Reading a nanobody interface on a superoxide dismutase domain

An arginine stands among the valines of a beta-sheet surface, offering a binder both a charged tip and a long hydrocarbon stem. It belongs to the target, a superoxide dismutase copper/zinc binding domain-containing protein from Burkholderiales.

Target sequence, possibly one domain of the protein: MPDAESAVAVLRTADGREAGKVTLVEVPSGVRLVVEATGLTPGQHGFHIHTNGACEAAPDATTGKSVAFGAAGGHFDPHATKHHGAPGDAPTHSHAGELPNLVADANGRATLQYVNAHVTLAPGPGSVAGRSLIVHADPDDYTTNPAGNSGPRVLCGRIEVAGAK

Starting nanobody: EVQLVESGGGLVQPGGSLTLSCAASGFTSGIIFSAWYRQAPGKKRELVAYIFFDGSIDYMKSVKGRFTISRDNAKNSVYLQMNSLRAEDTAVYYCAALTWGSVGHHWGQGTLVTVSS

The predicted pose of the binder on its target:
Amino acid sequence: MPDAESAVAVLRTADGREAGKVTLVEVPSGVRLVVEATGLTPGQHGFHIHTNGACEAAPDATTGKSVAFGAAGGHFDPHATKHHGAPGDAPTHSHAGELPNLVADANGRATLQYVNAHVTLAPGPGSVAGRSLIVHADPDDYTTNPAGNSGPRVLCGRIEVAGAK
Amino acid sequence: EVQLVESGGGLVQPGGSLTLSCAASGFTSGIIFSAWYRQAPGKKRELVAYIFFDGSIDYMKSVKGRFTISRDNAKNSVYLQMNSLRAEDTAVYYCAALTWGSVGHHWGQGTLVTVSS
Repeated sequence: MPDAESAVAVLRTADGREAGKVTLVEVPSGVRLVVEATGLTPGQHGFHIHTNGACEAAPDATTGKSVAFGAAGGHFDPHATKHHGAPGDAPTHSHAGELPNLVADANGRATLQYVNAHVTLAPGPGSVAGRSLIVHADPDDYTTNPAGNSGPRVLCGRIEVAGAK
Repeated sequence: EVQLVESGGGLVQPGGSLTLSCAASGFTSGIIFSAWYRQAPGKKRELVAYIFFDGSIDYMKSVKGRFTISRDNAKNSVYLQMNSLRAEDTAVYYCAALTWGSVGHHWGQGTLVTVSS
């Protein structure tokens, strides 16, 4: 795993159109995310760090049916909690990859700043370097396993650190 | 191309003060993050202090209360006021910045701070 102080994920639709960017910075309190996304339906959208840094369509692990961004896998869960929760929950109780919902305005634009205290960019089991970010069609309810009833995946971006190919 | 030029490093006695300056130029996207990092011999580079574009500021624990980061937008400059310096503050100090969409930090060349009697 590369050492990294920052990373970028370019969020794209399933047909490859760029629809946003996420800048990630490792700070003493965790990883700070700065998000700008466009083209979203107005309202709340589930937003999560996913385990695999791949955005291809692939079979969903539960249903076996191919879904957009299925290659990203499930939410990042380095402590193997197997439990969906709210951002800020203890890392032993829920996925470390939990983030607040994005809120898209009437023009479909969403912004967010958030510090995830449970992950790093530096190498290690909590590292999100080379993993993915996924925006969902529907709101995350912050409780229902495995994905908060957040619906289909609509944007995906691999977390690209400096010096990665 | 973004360029960052540090100044203000030098030799200082324990308990002394220094001000580091970093002038930024050549950016075409807005700066979202400005920071000072340091690297002591044989150690990993560590984040000392930062300012985000929303004005939030924070410090590593060992320097909080002794160091102050500030920004002068008119001069496109970032400063680190270092007070009550200790021998363990000896390091090369690097100015760093991120612009919207940059893949990694833009780095200065570094300025050496030596705290010794």

Every structure here, and every rise or fall in binding, comes from computation and has not been checked by measurement. Numbering runs sequentially along each chain, without an antibody scheme, making that arginine R32. Each step mutates the working design, the best nanobody so far.

1. Q: CDR2 residue Y50 rests against target V27. What follows from Y to Q at position 50?

A: The variant is predicted to bind far worse and is dropped. It has no reliable pose, but polar glutamine probably cannot replace a ring covering valine.

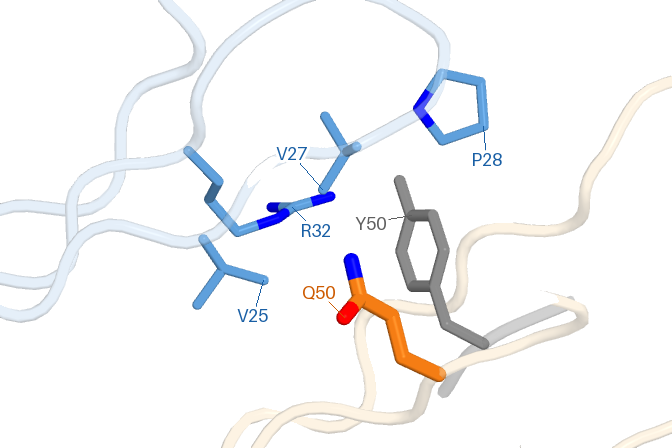
Y to Q at position 50, with the old side chain gray, the new one orange, and target V25, V27, P28 and R32 blue. Throughout, dashed lines are the polar contacts of just the one model drawn; only those that persist from model to model count as bonds in the text.

2. Q: What about D to W at position 54 with W to Y at position 100? D54 forms a salt bridge with target R32 and a hydrogen bond with Q113, while W100 in CDR3 contacts target V34.

A: The calculation strongly disfavors the pair, and its placement is uncertain. Losing the charge pair or shrinking the ring could be responsible.

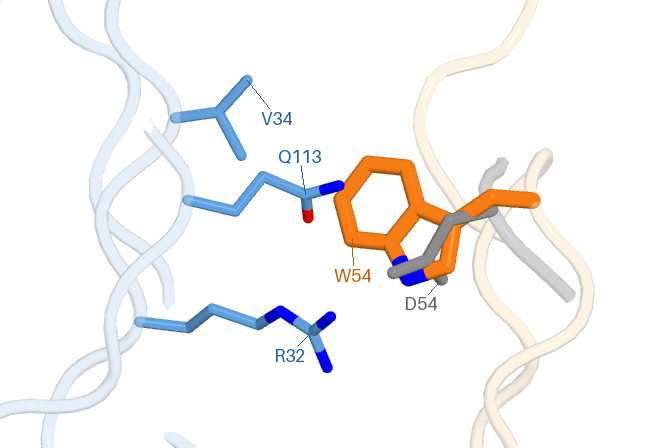
D to W at position 54, overlaid on the earlier pose, with target R32, V34 and Q113.

3. Q: In CDR3, L98 meets target S6, and G104 grazes target S6 and A162. How do L to W at position 98 and G to D at position 104 fare?

A: The modelled interaction gets much weaker, leaving no dependable structure. Both mutations add bulk, so either may crowd the loop.

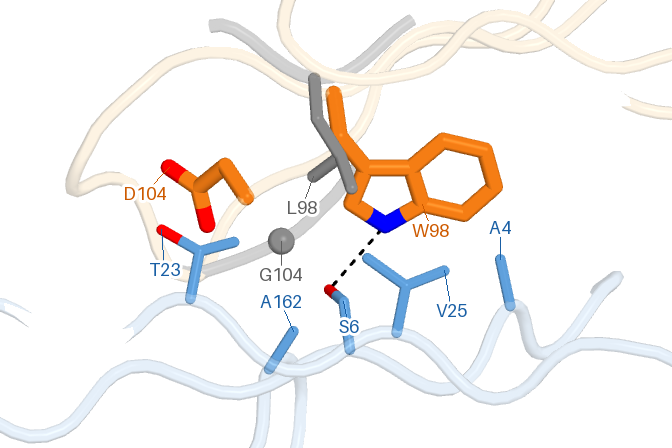
L to W at position 98 and G to D at position 104, with target A4, S6, T23, V25 and A162.

4. Q: I32 in CDR1 leans on target T23, and G101 in CDR3 skims target V8, K21 and T23. What comes of I to N at position 32 with G to R at position 101?

A: Predicted binding is far worse, and the contacts are unresolved. Asparagine may sacrifice nonpolar packing, or arginine may be repelled by target K21.

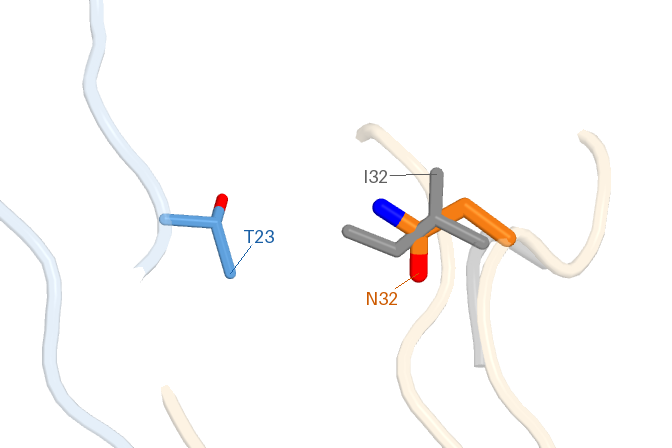
I to N at position 32, overlaid on the earlier pose, with target T23.

5. Q: What does G to K at position 104 do, where glycine lightly touches target S6 and A162?

A: It is disfavored by the calculation, with no trustworthy pose. Together with step 3, this suggests that the loop needs glycine's small size or flexibility.

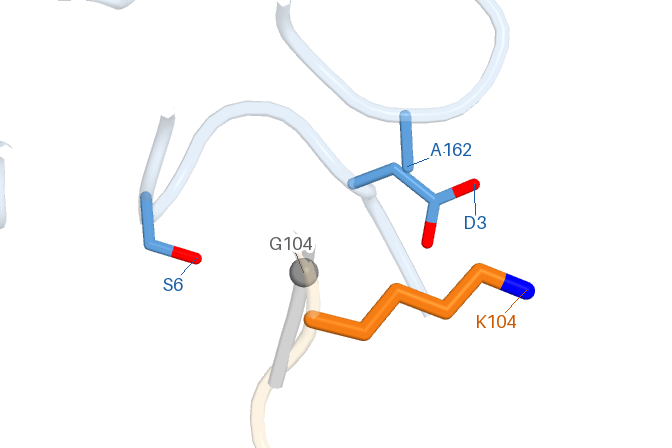
G to K at position 104, with target D3, S6 and A162.

6. Q: V103 in CDR3 brushes target residues 6 to 8 and 160 to 162. Does V to I at position 103 matter?

A: Predicted binding stays about level, so valine remains. Isoleucine sits more snugly against target V8 and A162, but that extra packing apparently adds little.

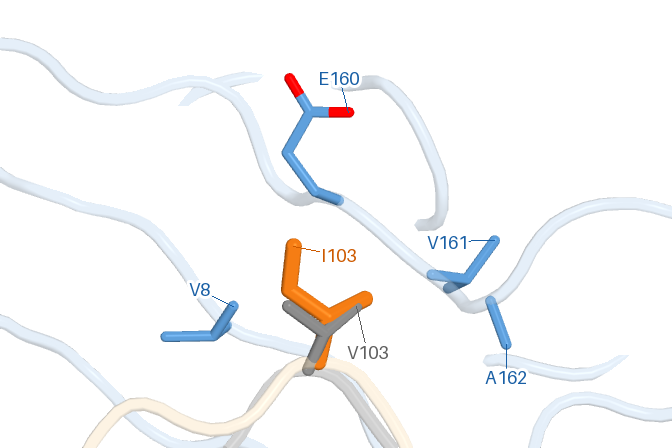
V to I at position 103, with target V8, E160, V161 and A162.

7. Q: What about G to T at position 101 with S to T at position 102? Both old residues graze target V8, and the glycine also skims target K21 and T23.

A: The calculation finds little difference, and neither mutation is kept. The backbones of binder W100 and T102 gain hydrogen bonds to target K21, and W100 reaches target E36. Such bonds may merely replace bonds to water.

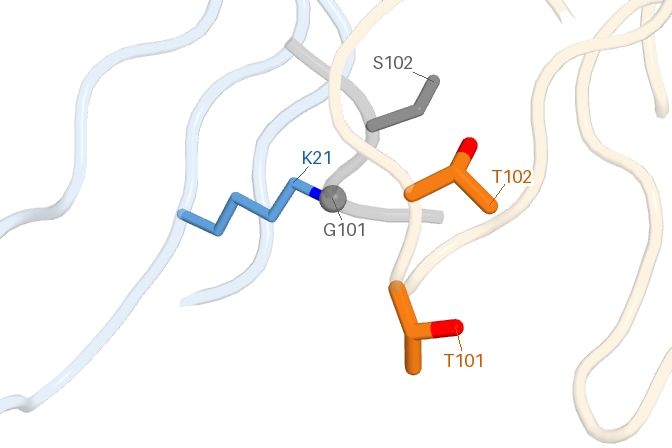
G to T at position 101 and S to T at position 102, with target K21.

8. Q: F52 in CDR2 lies across target V25, R32 and V34. How does F to Q at position 52 fare?

A: The modelled interaction weakens sharply. No clear pose emerges, but glutamine is probably a poor match for this largely nonpolar patch.

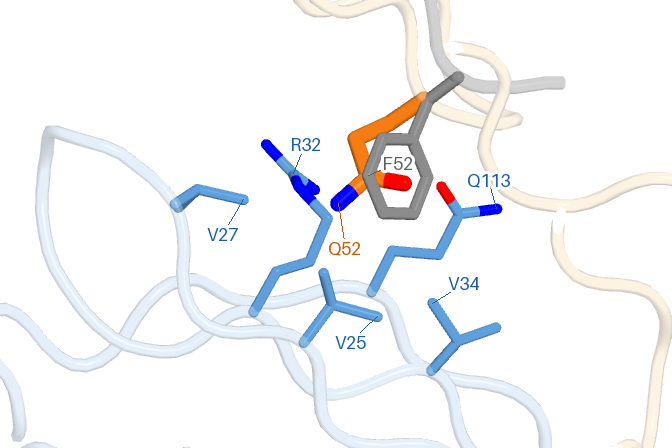
F to Q at position 52, with target V25, V27, R32, V34 and Q113.

9. Q: Binder F53 contacts target V34 and Q113, while D54 bonds to target R32 and Q113. What follows from F to Y at position 53 with D to Q at position 54?

A: The pair is predicted to bind far worse and cannot be placed reliably. As in step 2, the negative charge is gone, although the added hydroxyl could also interfere.

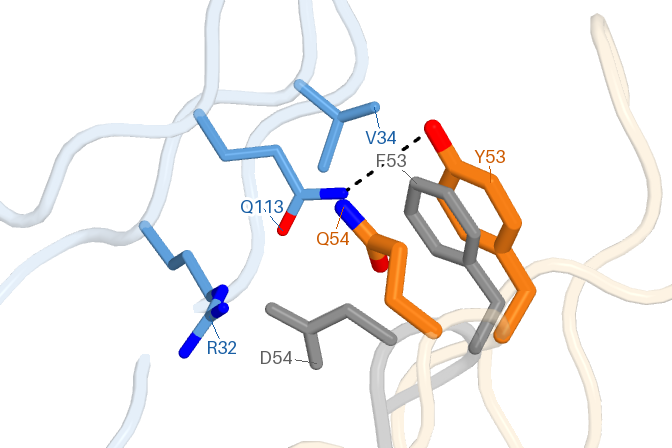
F to Y at position 53 and D to Q at position 54, with target R32, V34 and Q113.

10. Q: S56 in CDR2 hydrogen-bonds to target R32. What happens with S to L at position 56?

A: The modelled interaction gets stronger, and L56 enters the working design. Leucine lies against target R32, binder F52 reaches target V27, and W100 meets target K21 and E36. The added packing plausibly outweighs the losses, which include D54's hydrogen bond to target Q113.

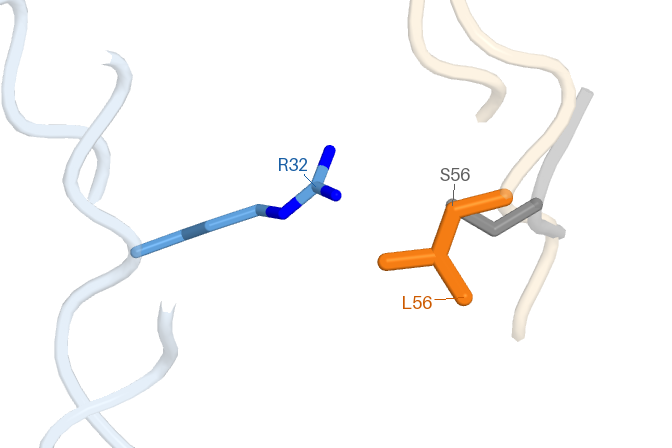
S to L at position 56, with target R32.

11. Q: Binder D54 and L56 now meet target R32 through charge and packing, respectively. What about D to Y at position 54 with L to Q at position 56?

A: The calculation disfavors the pair, so it is set aside. Q56 contacts and hydrogen-bonds to target R32, while Y54 takes over F53's contact with target Q113. The missing salt bridge is a likely cost, though neither mutation is tested alone.

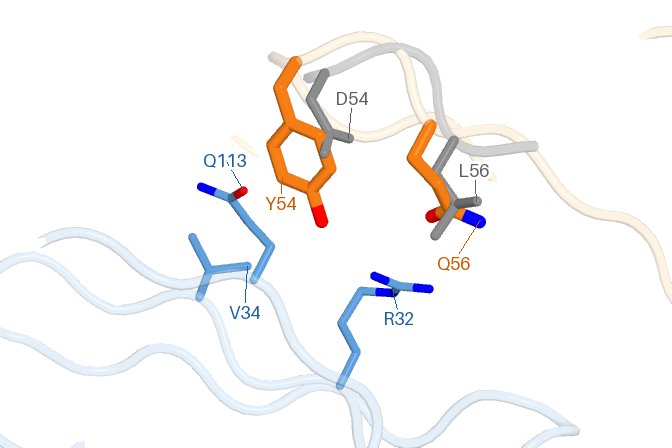
D to Y at position 54 and L to Q at position 56, with target R32, V34 and Q113.

12. Q: Binder Y50 still covers target V27. How does Y to K at position 50 compare?

A: Predicted binding falls steeply, with no credible pose. Lysine, like glutamine, is flexible and polar at its tip, suggesting that this valine prefers a broad ring.

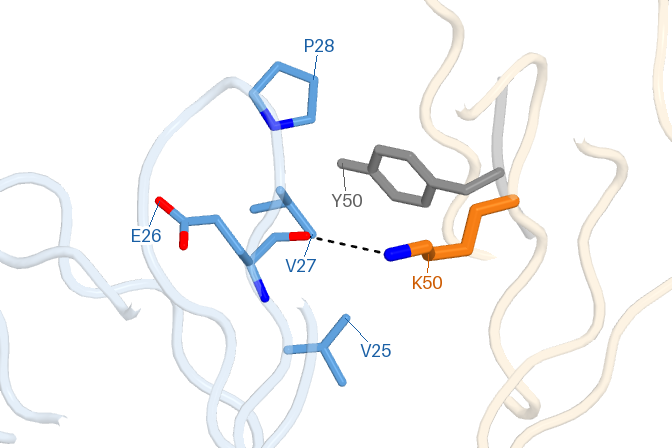
Y to K at position 50, with target V25, E26, V27 and P28.

13. Q: Binder F52 now spans target V25, V27, R32 and V34. What does F to W at position 52 do?

A: It is predicted to bind worse, so phenylalanine stays. Tryptophan keeps those contacts except V27, and binder L47 and W100 lose contact with target P28 and K21, respectively. The larger ring may shift how the nanobody sits.

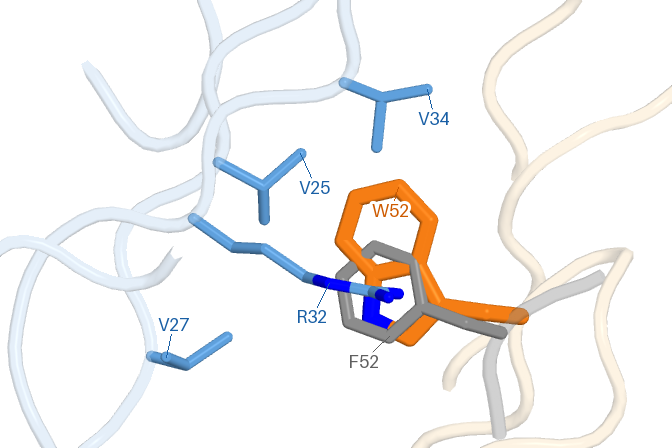
F to W at position 52, with target V25, V27, R32 and V34.

14. Q: Binder L98 currently touches target S6 and T23. What comes of L to D at position 98?

A: The modelled interaction is about unchanged, and leucine is retained. Aspartate only grazes target S6 and V25, and binder R45 loses its salt bridge to target E5. New contacts, including a G104 backbone hydrogen bond to target S6, may compensate.

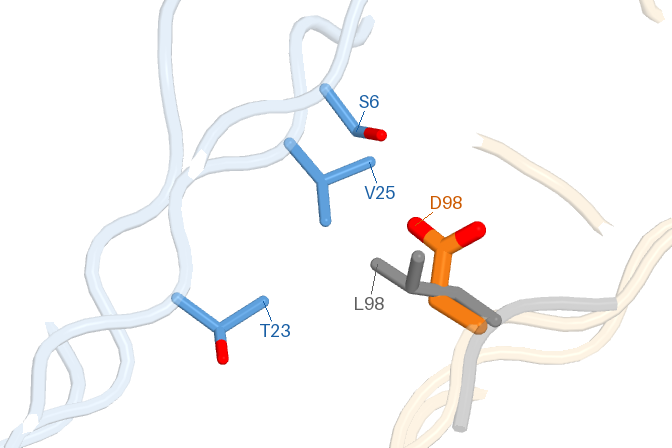
L to D at position 98, with target S6, T23 and V25.

15. Q: What about G to T at position 101 with V to E at position 103? G101 skims target V8, K21 and T23, while V103 contacts target V8 and A162 and makes a backbone hydrogen bond to S6.

A: The calculation favors the pair, and both join the working design. The new residues touch the target only lightly, but the backbones of binder W100 and S102 bond to target K21. Similar bonds bring no gain in step 7, which hints at a role for E103 without isolating it.

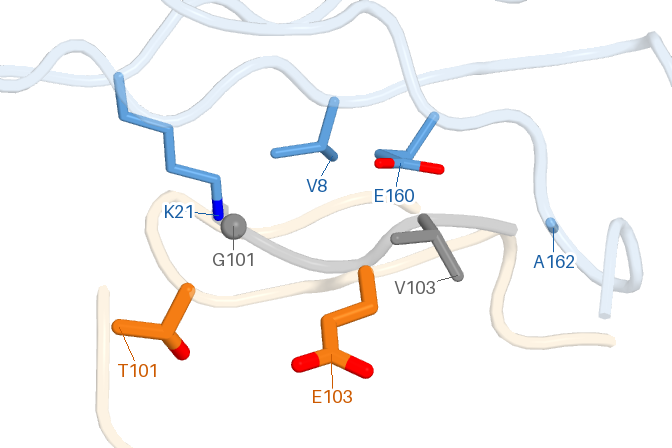
G to T at position 101 and V to E at position 103, with target V8, K21, E160 and A162.

16. Q: I57 in CDR2 has no lasting contact with the target. Does I to T at position 57 matter?

A: The modelled interaction gets weaker, so isoleucine stays. Threonine has no steady partner on the target either, and the contacts leave the result unexplained.

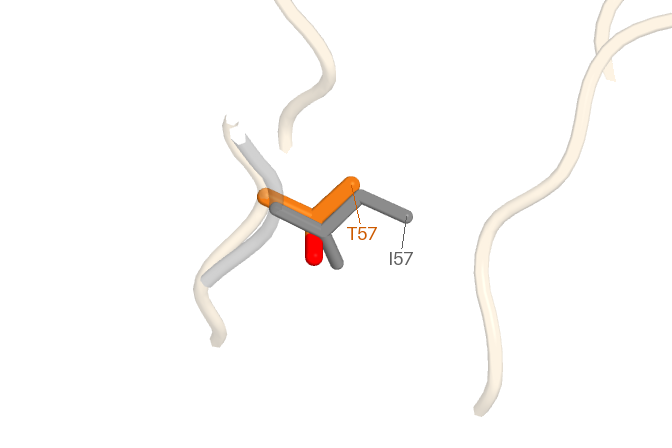
I to T at position 57, with no target residue near enough to draw.

17. Q: Binder I32 rests on target T23. What happens with I to L at position 32?

A: The variant is predicted to bind better and becomes the working design. Leucine keeps target T23 and adds V34, probably because branching farther from the backbone changes its reach.

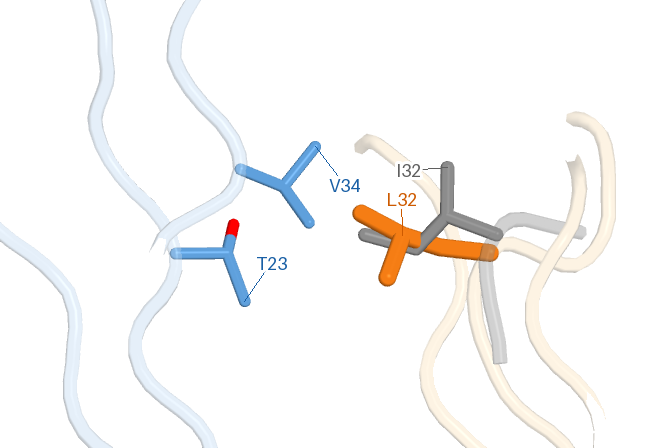
I to L at position 32, with target T23 and V34.

18. Q: With binder L32 bridging target T23 and V34, how does L to T at position 32 fare?

A: It is heavily disfavored by the calculation and is discarded. The pose is uncertain, but threonine is probably too short and polar to cover both partners.

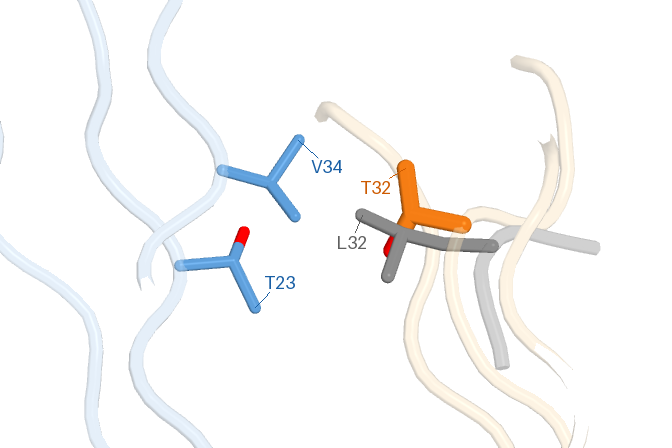
L to T at position 32, with target T23 and V34.

The best design overall comes from step 17 and is predicted to bind far better than the start. It carries L32, L56, T101 and E103.

Final nanobody: EVQLVESGGGLVQPGGSLTLSCAASGFTSGILFSAWYRQAPGKKRELVAYIFFDGLIDYMKSVKGRFTISRDNAKNSVYLQMNSLRAEDTAVYYCAALTWTSEGHHWGQGTLVTVSS

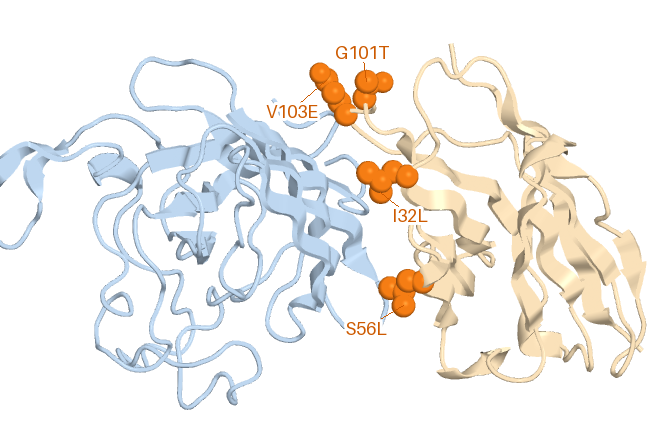
The final complex, with the target pale blue, the binder pale orange, and side chains that differ from the start as orange spheres.

The predictions favor a binder that covers the target's valines with well-fitted hydrophobic groups: Y50 on target V27, F52 on V25 and V34, and leucine at position 32 across T23 and V34. Around target R32, they favor leucine at position 56 for packing and, judging from paired mutations, aspartate at position 54 for charge. Binder F33, F53 and W100 extend the aromatic cover, and framework R45 pairs with target D3 and E5, though none is tested alone.

In CDR3, the calculations favor T101 and E103 together and glycine at position 104, while position 98 tolerates aspartate. They argue against polar replacements at binder positions 32, 50, 52 and 57, and against a larger ring at position 52.